The surface this binder covers combines helices, strands and the N-terminal tip of its target, a type II toxin-antitoxin system ParE-like toxin domain-containing protein from Nitrososphaerota incertae sedis.

Target sequence: MWDADFDNLFRRQYKRLDSQLQKRVDDAVAEIVGSEDPTKLGEQKRGHLKHFYAYDLGRQYRIIYNISYNTKTIIFSNVGSHKQVYGKD

Starting minibinder, 91 residues: SEELRERIIEALLRGNAERLKRAGVPEEEAERRLRMLRRVLKSPIMDRYWDEFEELIRSMEALSPEELERKADAIIGKAAAAFLRERIMAR

A model of the two together, with the target as the first chain:
Amino acid sequence: MWDADFDNLFRRQYKRLDSQLQKRVDDAVAEIVGSEDPTKLGEQKRGHLKHFYAYDLGRQYRIIYNISYNTKTIIFSNVGSHKQVYGKD
Amino acid sequence: SEELRERIIEALLRGNAERLKRAGVPEEEAERRLRMLRRVLKSPIMDRYWDEFEELIRSMEALSPEELERKADAIIGKAAAAFLRERIMAR
């Protein structure tokens, strides 16, 4: 299992989700950290965000994470709908 | 029993080490990932899942190695999800 680090923004966004979405996030986080290659579980972002991945939770919800290879840690940055995760647009 | 649980922990760690080696994960990286798995397996979260593991062990002679691995992975997945949720909710 990879180690996991949860940004404060991720924690706040997670706590605002209903219990069904929280369960989906729990299962997704466990899948990502338990994966042999977590880069295969999400869509790689482009441009300035190219080191981030988006795990699709369904219903336009997603988890944004990256991988610290130095510390062997998955860093969870955001979770929520497209608007909530990316802000504007 | 405590003795059975320790044997289950050791067996799971050994099996996952072989899986990581087969997947080509460098030994140093594999050791860190196994340390995290050990933290989950040694945590109080496992109090919720030990009955499931003990039942799985009692039925293992009726299961193929592939079925046993799949069922064990499913229980570990649930335990890991619960463990990580508590880290998200901490503070």
């Amino acid at each position: 299992m990879w180690d996991a680090d949860f940004d404060n923004l991720f924690r706040r966004q997670y706590k605002r989700l209903d219990s069904q979405l929280q369960k989906r996030v729990d299962d997704a986080v466990a899948e990502i950290v338990g994966s042999e290659d977590p880069t295969k579980l999400g869509e790689q972002k482009r441009g300035h965000l190219k080191h981030f991945y988006a795990y699709d939770l369904g219903r336009q919800y997603r988890i944004i994470y990256n991988i610290s290879y130095n510390t062997k840690t998955i860093i969870f940055s955001n979770v929520g709908s497209h608007k909530q995760v990316y802000g504007k647009d | 029993s405590e003795e059975l649980r320790e044997r289950i922990i050791e067996a799971l760690l050994r099996g996952n080490a072989e899986r990581l080696k087969r997947a080509g994960v460098p030994e140093e990286e594999a050791e860190r990932r196994l340390r995290m798995l050990r933290r989950v397996l040694k945590s109080p979260i496992m109090d919720r899942y030990w009955d499931e593991f003990e039942e799985l062990i009692r039925s293992m002679e009726a299961l193929s190695p592939e079925e046993l691995e799949r069922k064990a992975d499913a229980i570990i997945g649930k335990a890991a999800a619960a463990f990580l949720r508590e880290r998200i909710m901490a503070r």

Every structure and binding outcome here is computed, not measured.

## Candidate 1: Arg32 and Arg85

What does R32I/R85H do for the starting design?

Result: Predicted affinity rises, and both replacements are kept. The start has no reliable docked position. Now Ile32, on binder helix 2, rests against target Lys72, while His85, on helix 4, hydrogen-bonds to target Tyr14 and Asp26. Neither can be credited alone.

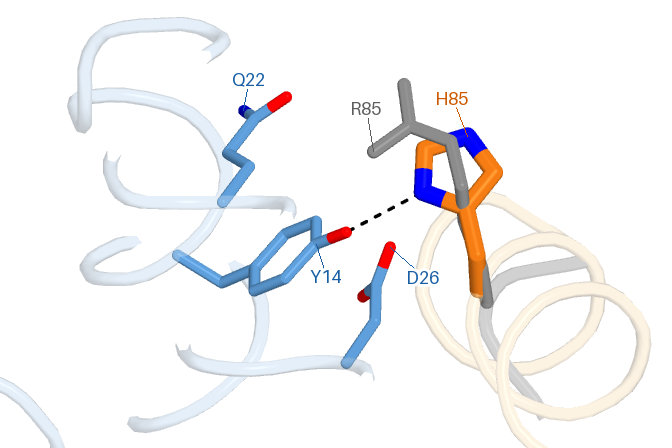
R85H near target Tyr14 and Asp26, with the old side chain gray, the new one orange and target residues blue. Only one of the repeated predictions is pictured each time, with dashes for its possible hydrogen bonds; the discussion ignores those that don't recur across predictions.

## Candidate 2: Arg87 and Met89

How does R87A/M89E fare on helix 4?

Result: It scores below the best design so far and is dropped. Ala87 gives up a salt bridge to target Asp3, and Glu89 only grazes target Tyr14 and Lys15, where methionine packs.

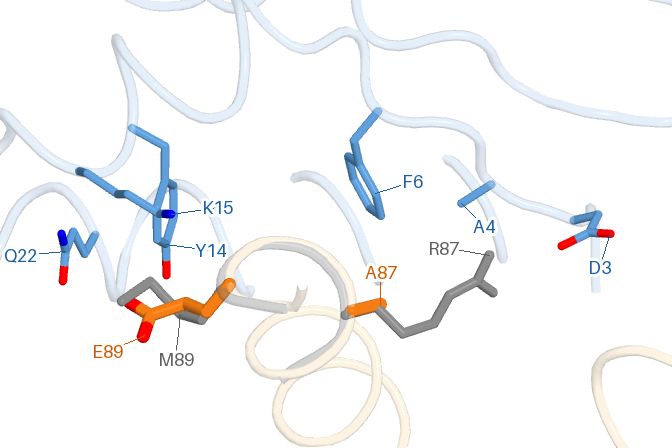
R87A/M89E near target Asp3, Tyr14 and Lys15.

## Candidate 3: Arg33

What about reversing a charge on helix 2 with R33E?

Result: Predicted binding is far weaker, so arginine stays. Arg33 packs against target Met1 and Trp2, and the variant docks nowhere convincingly. The contacts don't reveal why.

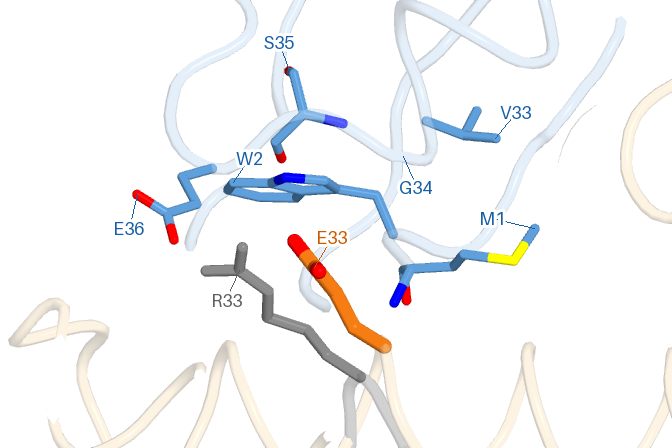
R33E overlaid on the earlier pose, near target Met1 and Trp2.

## Candidate 4: Met36

Does M36F suit helix 2?

Result: Predicted affinity falls sharply, and the replacement is discarded. Met36 lies against target Met1, Trp2 and Asp3, whereas phenylalanine leaves the docking uncertain. A rigid ring may not fit where a flexible chain does.

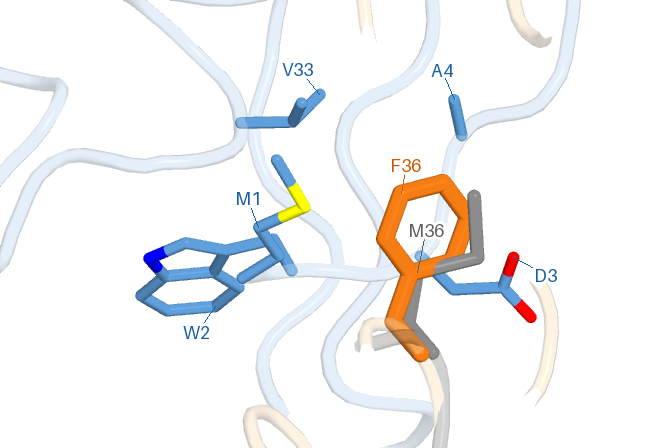
M36F beside target Met1, Trp2 and Asp3.

## Candidate 5: Leu84

Does shifting a side-chain branch with L84I matter?

Result: Predicted binding is about the same, and leucine stays. Isoleucine still meets target Val29 and Ala30 but loses Phe6, and binder His85 loses its hydrogen bond to target Asp26, apparently at little cost.

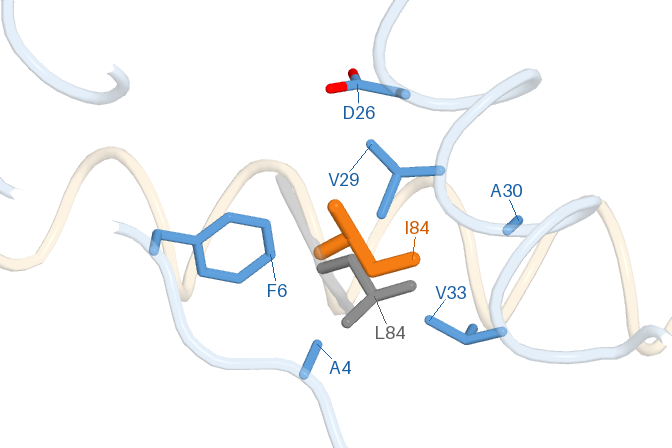
L84I among target Phe6, Val29 and Ala30.

## Candidate 6: Gly77

What happens when G77L adds a side chain to helix 4?

Result: This is a better predicted binder, and Leu77 carries forward. Glycine hardly reaches target Ala30, while leucine packs against it, probably burying more nonpolar surface. Leucine also generally favors helices more than glycine does.

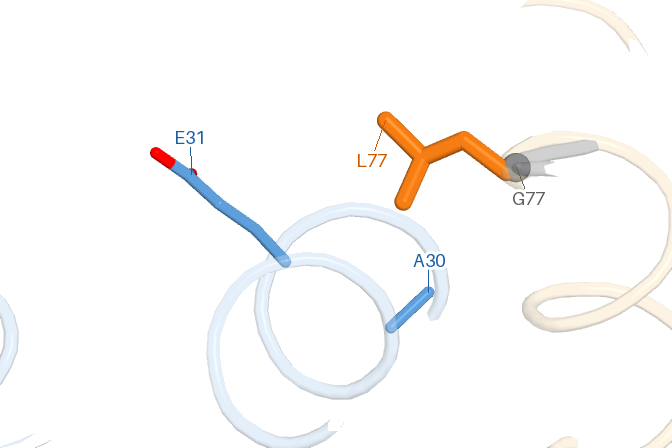
G77L beside target Ala30 and Glu31.

## Candidate 7: Arg87

How does R87L, trading charge for hydrocarbon, turn out?

Result: Predicted binding is stronger, and Leu87 is kept. Arginine's salt bridge to target Asp3 and hydrogen bond to the Ala4 backbone give way to packing against target Phe6. Binder Arg91 also gains contacts with target Arg11 and Lys15. The new packing seems to outweigh the lost polar bonds.

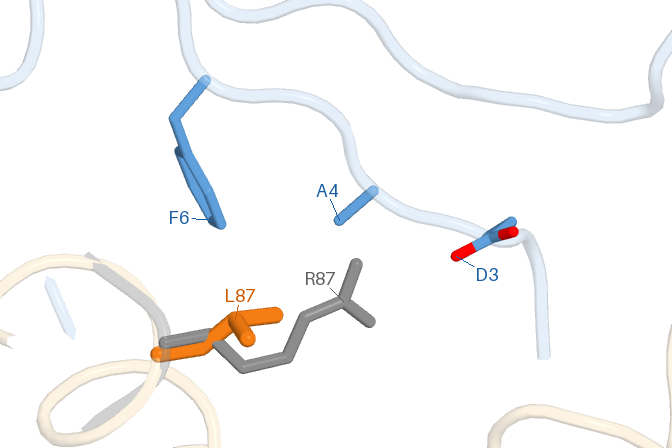
R87L near target Asp3, Ala4 and Phe6.

## Candidate 8: Ala81 and Ile88

What do the larger side chains of A81M/I88W bring?

Result: The pair is computed to be strongly unfavorable and is dropped. Ala81 sits against target Asp26, and Ile88 nestles among target Phe6, Phe10, Arg11 and Tyr14. With both enlarged, no dependable complex emerges, perhaps through crowding at either site.

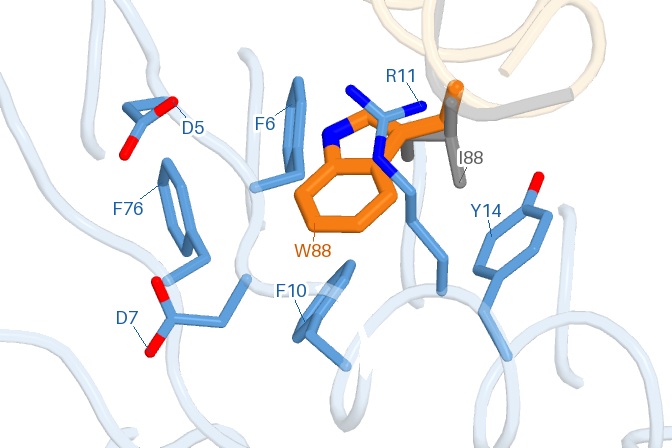
I88W overlaid on the earlier pose, among target Phe6, Phe10, Arg11 and Tyr14.

## Candidate 9: Arg33 and His85

Where does R33Y/H85G land?

Result: It scores far below the best design so far and is set aside. The binder's placement becomes uncertain. Losing arginine's packing against target Trp2 and Lys72 could be responsible, as could losing histidine's hydrogen bond to target Tyr14.

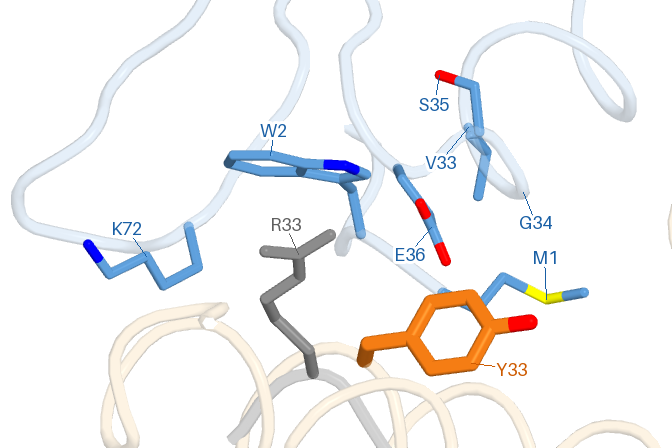
R33Y overlaid on the earlier pose, near target Met1, Trp2 and Lys72.

## Candidate 10: Leu77 and Leu87

What is the effect of L77A/L87R?

Result: Predicted affinity falls steeply, so both leucines stay. Ala77 scarcely reaches target Ala30, and Arg87 regains the salt bridge to target Asp3 but gives up Phe6. This again suggests that nonpolar packing matters along helix 4.

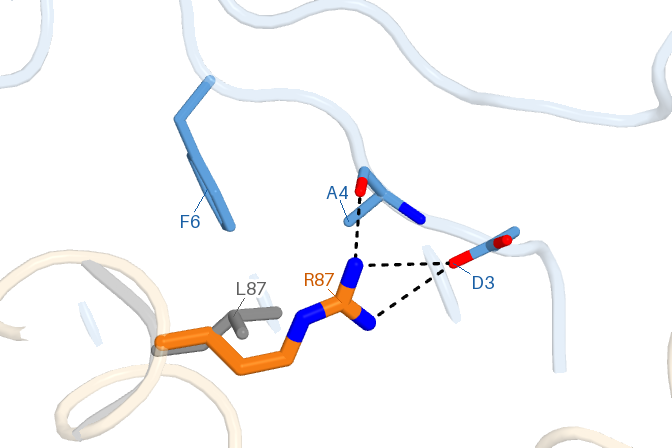
L87R near target Asp3, Ala4 and Phe6.

## Candidate 11: Asn16

Does N16F on helix 1 make a difference?

Result: Predicted affinity is essentially unchanged, and the replacement is not adopted. Asparagine has no consistent target contact, and phenylalanine's new packing against target Met1 brings no clear gain.

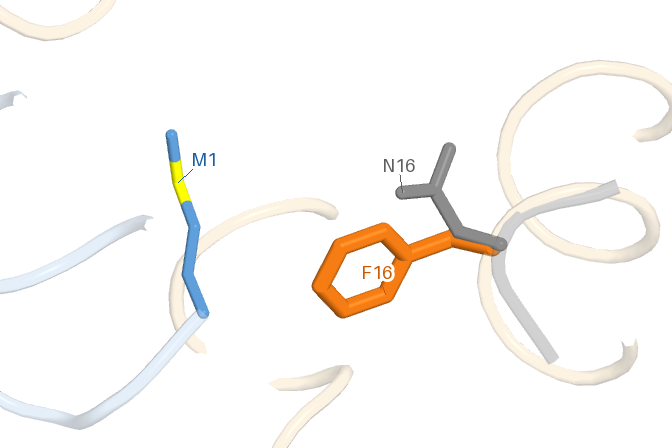
N16F beside target Met1.

## Candidate 12: Asn16 and Arg33

What happens when two earlier replacements are combined as N16F/R33E?

Result: Predicted affinity rises, and both carry forward. Glu33 keeps the backbone-to-backbone hydrogen bond with target Met1, adds a hydrogen bond to that backbone and forms a salt bridge with the positively charged target Lys72. Phe16 only brushes target Met1. Binder Ile32 and Met36 gain packing against target Thr71 and Trp2, respectively.

Since N16F alone changes little, the gain points to Glu33, at least alongside Phe16. Yet R33E is strongly unfavorable in the prediction for candidate 3, which lacks Phe16, Leu77 and Leu87. Its value evidently depends on the rest of the binder.

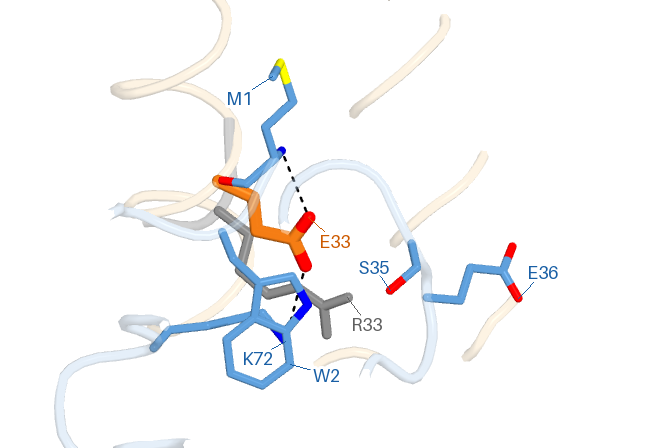
R33E near target Met1, Trp2 and Lys72.

## Candidate 13: Glu33

How does the nonpolar E33V compare?

Result: It is a much poorer predicted binder, with no trustworthy docking, so glutamate stays. Valine cannot form the salt bridge to target Lys72 and suits helices less well, and either may contribute.

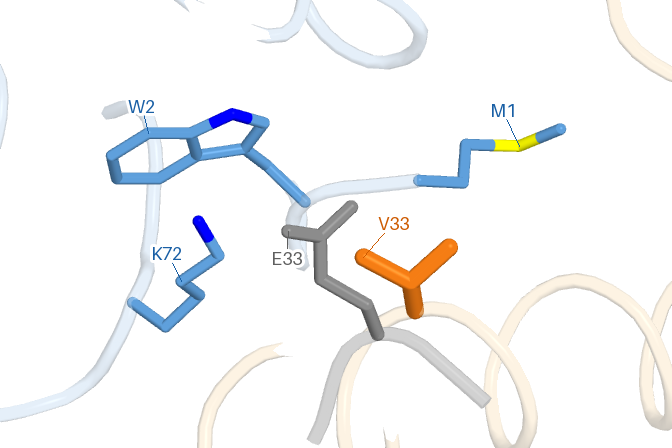
E33V near target Met1, Trp2 and Lys72.

## Candidate 14: Leu77 and His85

What if L77G/H85R restores two starting residues?

Result: Predicted binding is far weaker, and the pair is rejected. Without leucine against target Ala30 and histidine against target Tyr14 and Asp26, the binder finds no settled position. The two effects cannot be separated here.

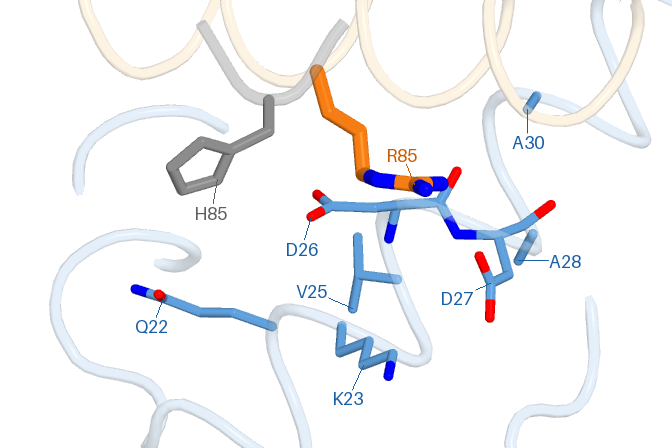
H85R overlaid on the earlier pose, near target Gln22 and Asp26.

## Candidate 15: Leu87

Does the aromatic L87W suit this site?

Result: It is computed to be highly unfavorable, and leucine remains. Leu87 fits against target Phe6, whereas the variant has no clear binding mode. Tryptophan may be too broad for a site that accepts leucine or the slender arginine.

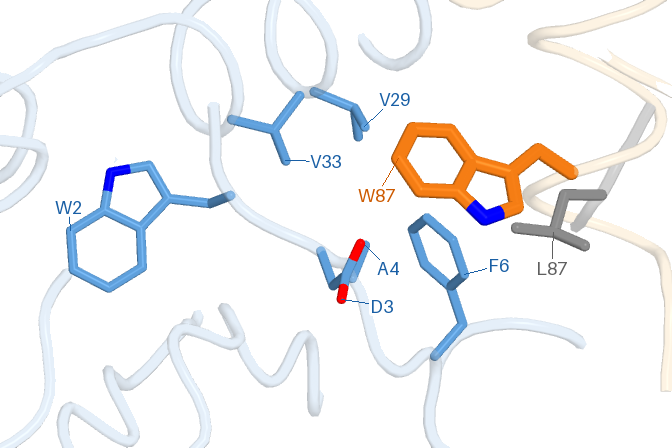
L87W near target Trp2, Ala4 and Phe6.

## Candidate 16: Leu84

What does the unbranched side chain of L84M change?

Result: It scores about level with the best design so far, which keeps Leu84. Methionine retains target Phe6 and Val29 and exchanges Ala30 for Ala4, while binder Ile32 loses contact with target Thr71.

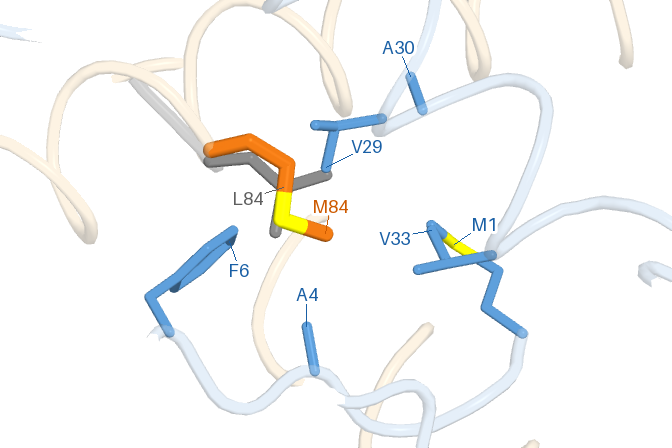
L84M among target Ala4, Phe6, Val29 and Ala30.

## What this target wants

The best design overall is candidate 12, a far better predicted binder than the start, with a confidently modelled interface. It carries N16F/R32I/R33E/G77L/R85H/R87L.

Final sequence: SEELRERIIEALLRGFAERLKRAGVPEEEAEIELRMLRRVLKSPIMDRYWDEFEELIRSMEALSPEELERKADAIILKAAAAFLHELIMAR

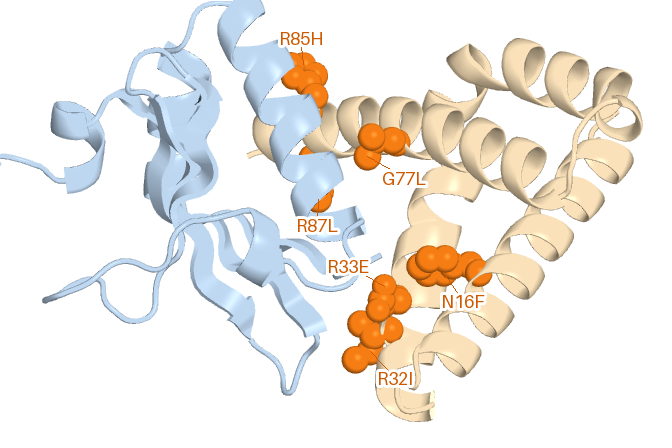
The final complex, with the target pale blue, the binder pale orange and side chains that differ from the start as orange spheres.

The predictions favor medium-sized nonpolar side chains along binder helix 4: Leu77 on target Ala30, Leu84 and Leu87 on target Phe6, Ile88 among the target's aromatic rings, and Met89 on target Tyr14 and Lys15. Position 84 also tolerates isoleucine or methionine. His85 supplies a hydrogen bond to target Tyr14, though it is never tested alone.

On helix 2, they favor complementary charges and close packing. Binder Glu29 and Glu33 pair with target Lys72, and binder Arg39 with target Asp3. Binder Ile32 covers target Thr71 and Lys72, and the flexible Met36 lies along the target's N-terminus. Glu33 is favored only with the other replacements in place.

The predictions argue against phenylalanine at binder position 36, tryptophan at 87, valine at 33, and enlarging 81 and 88 together. At 87, they prefer leucine's packing even to arginine's salt bridge.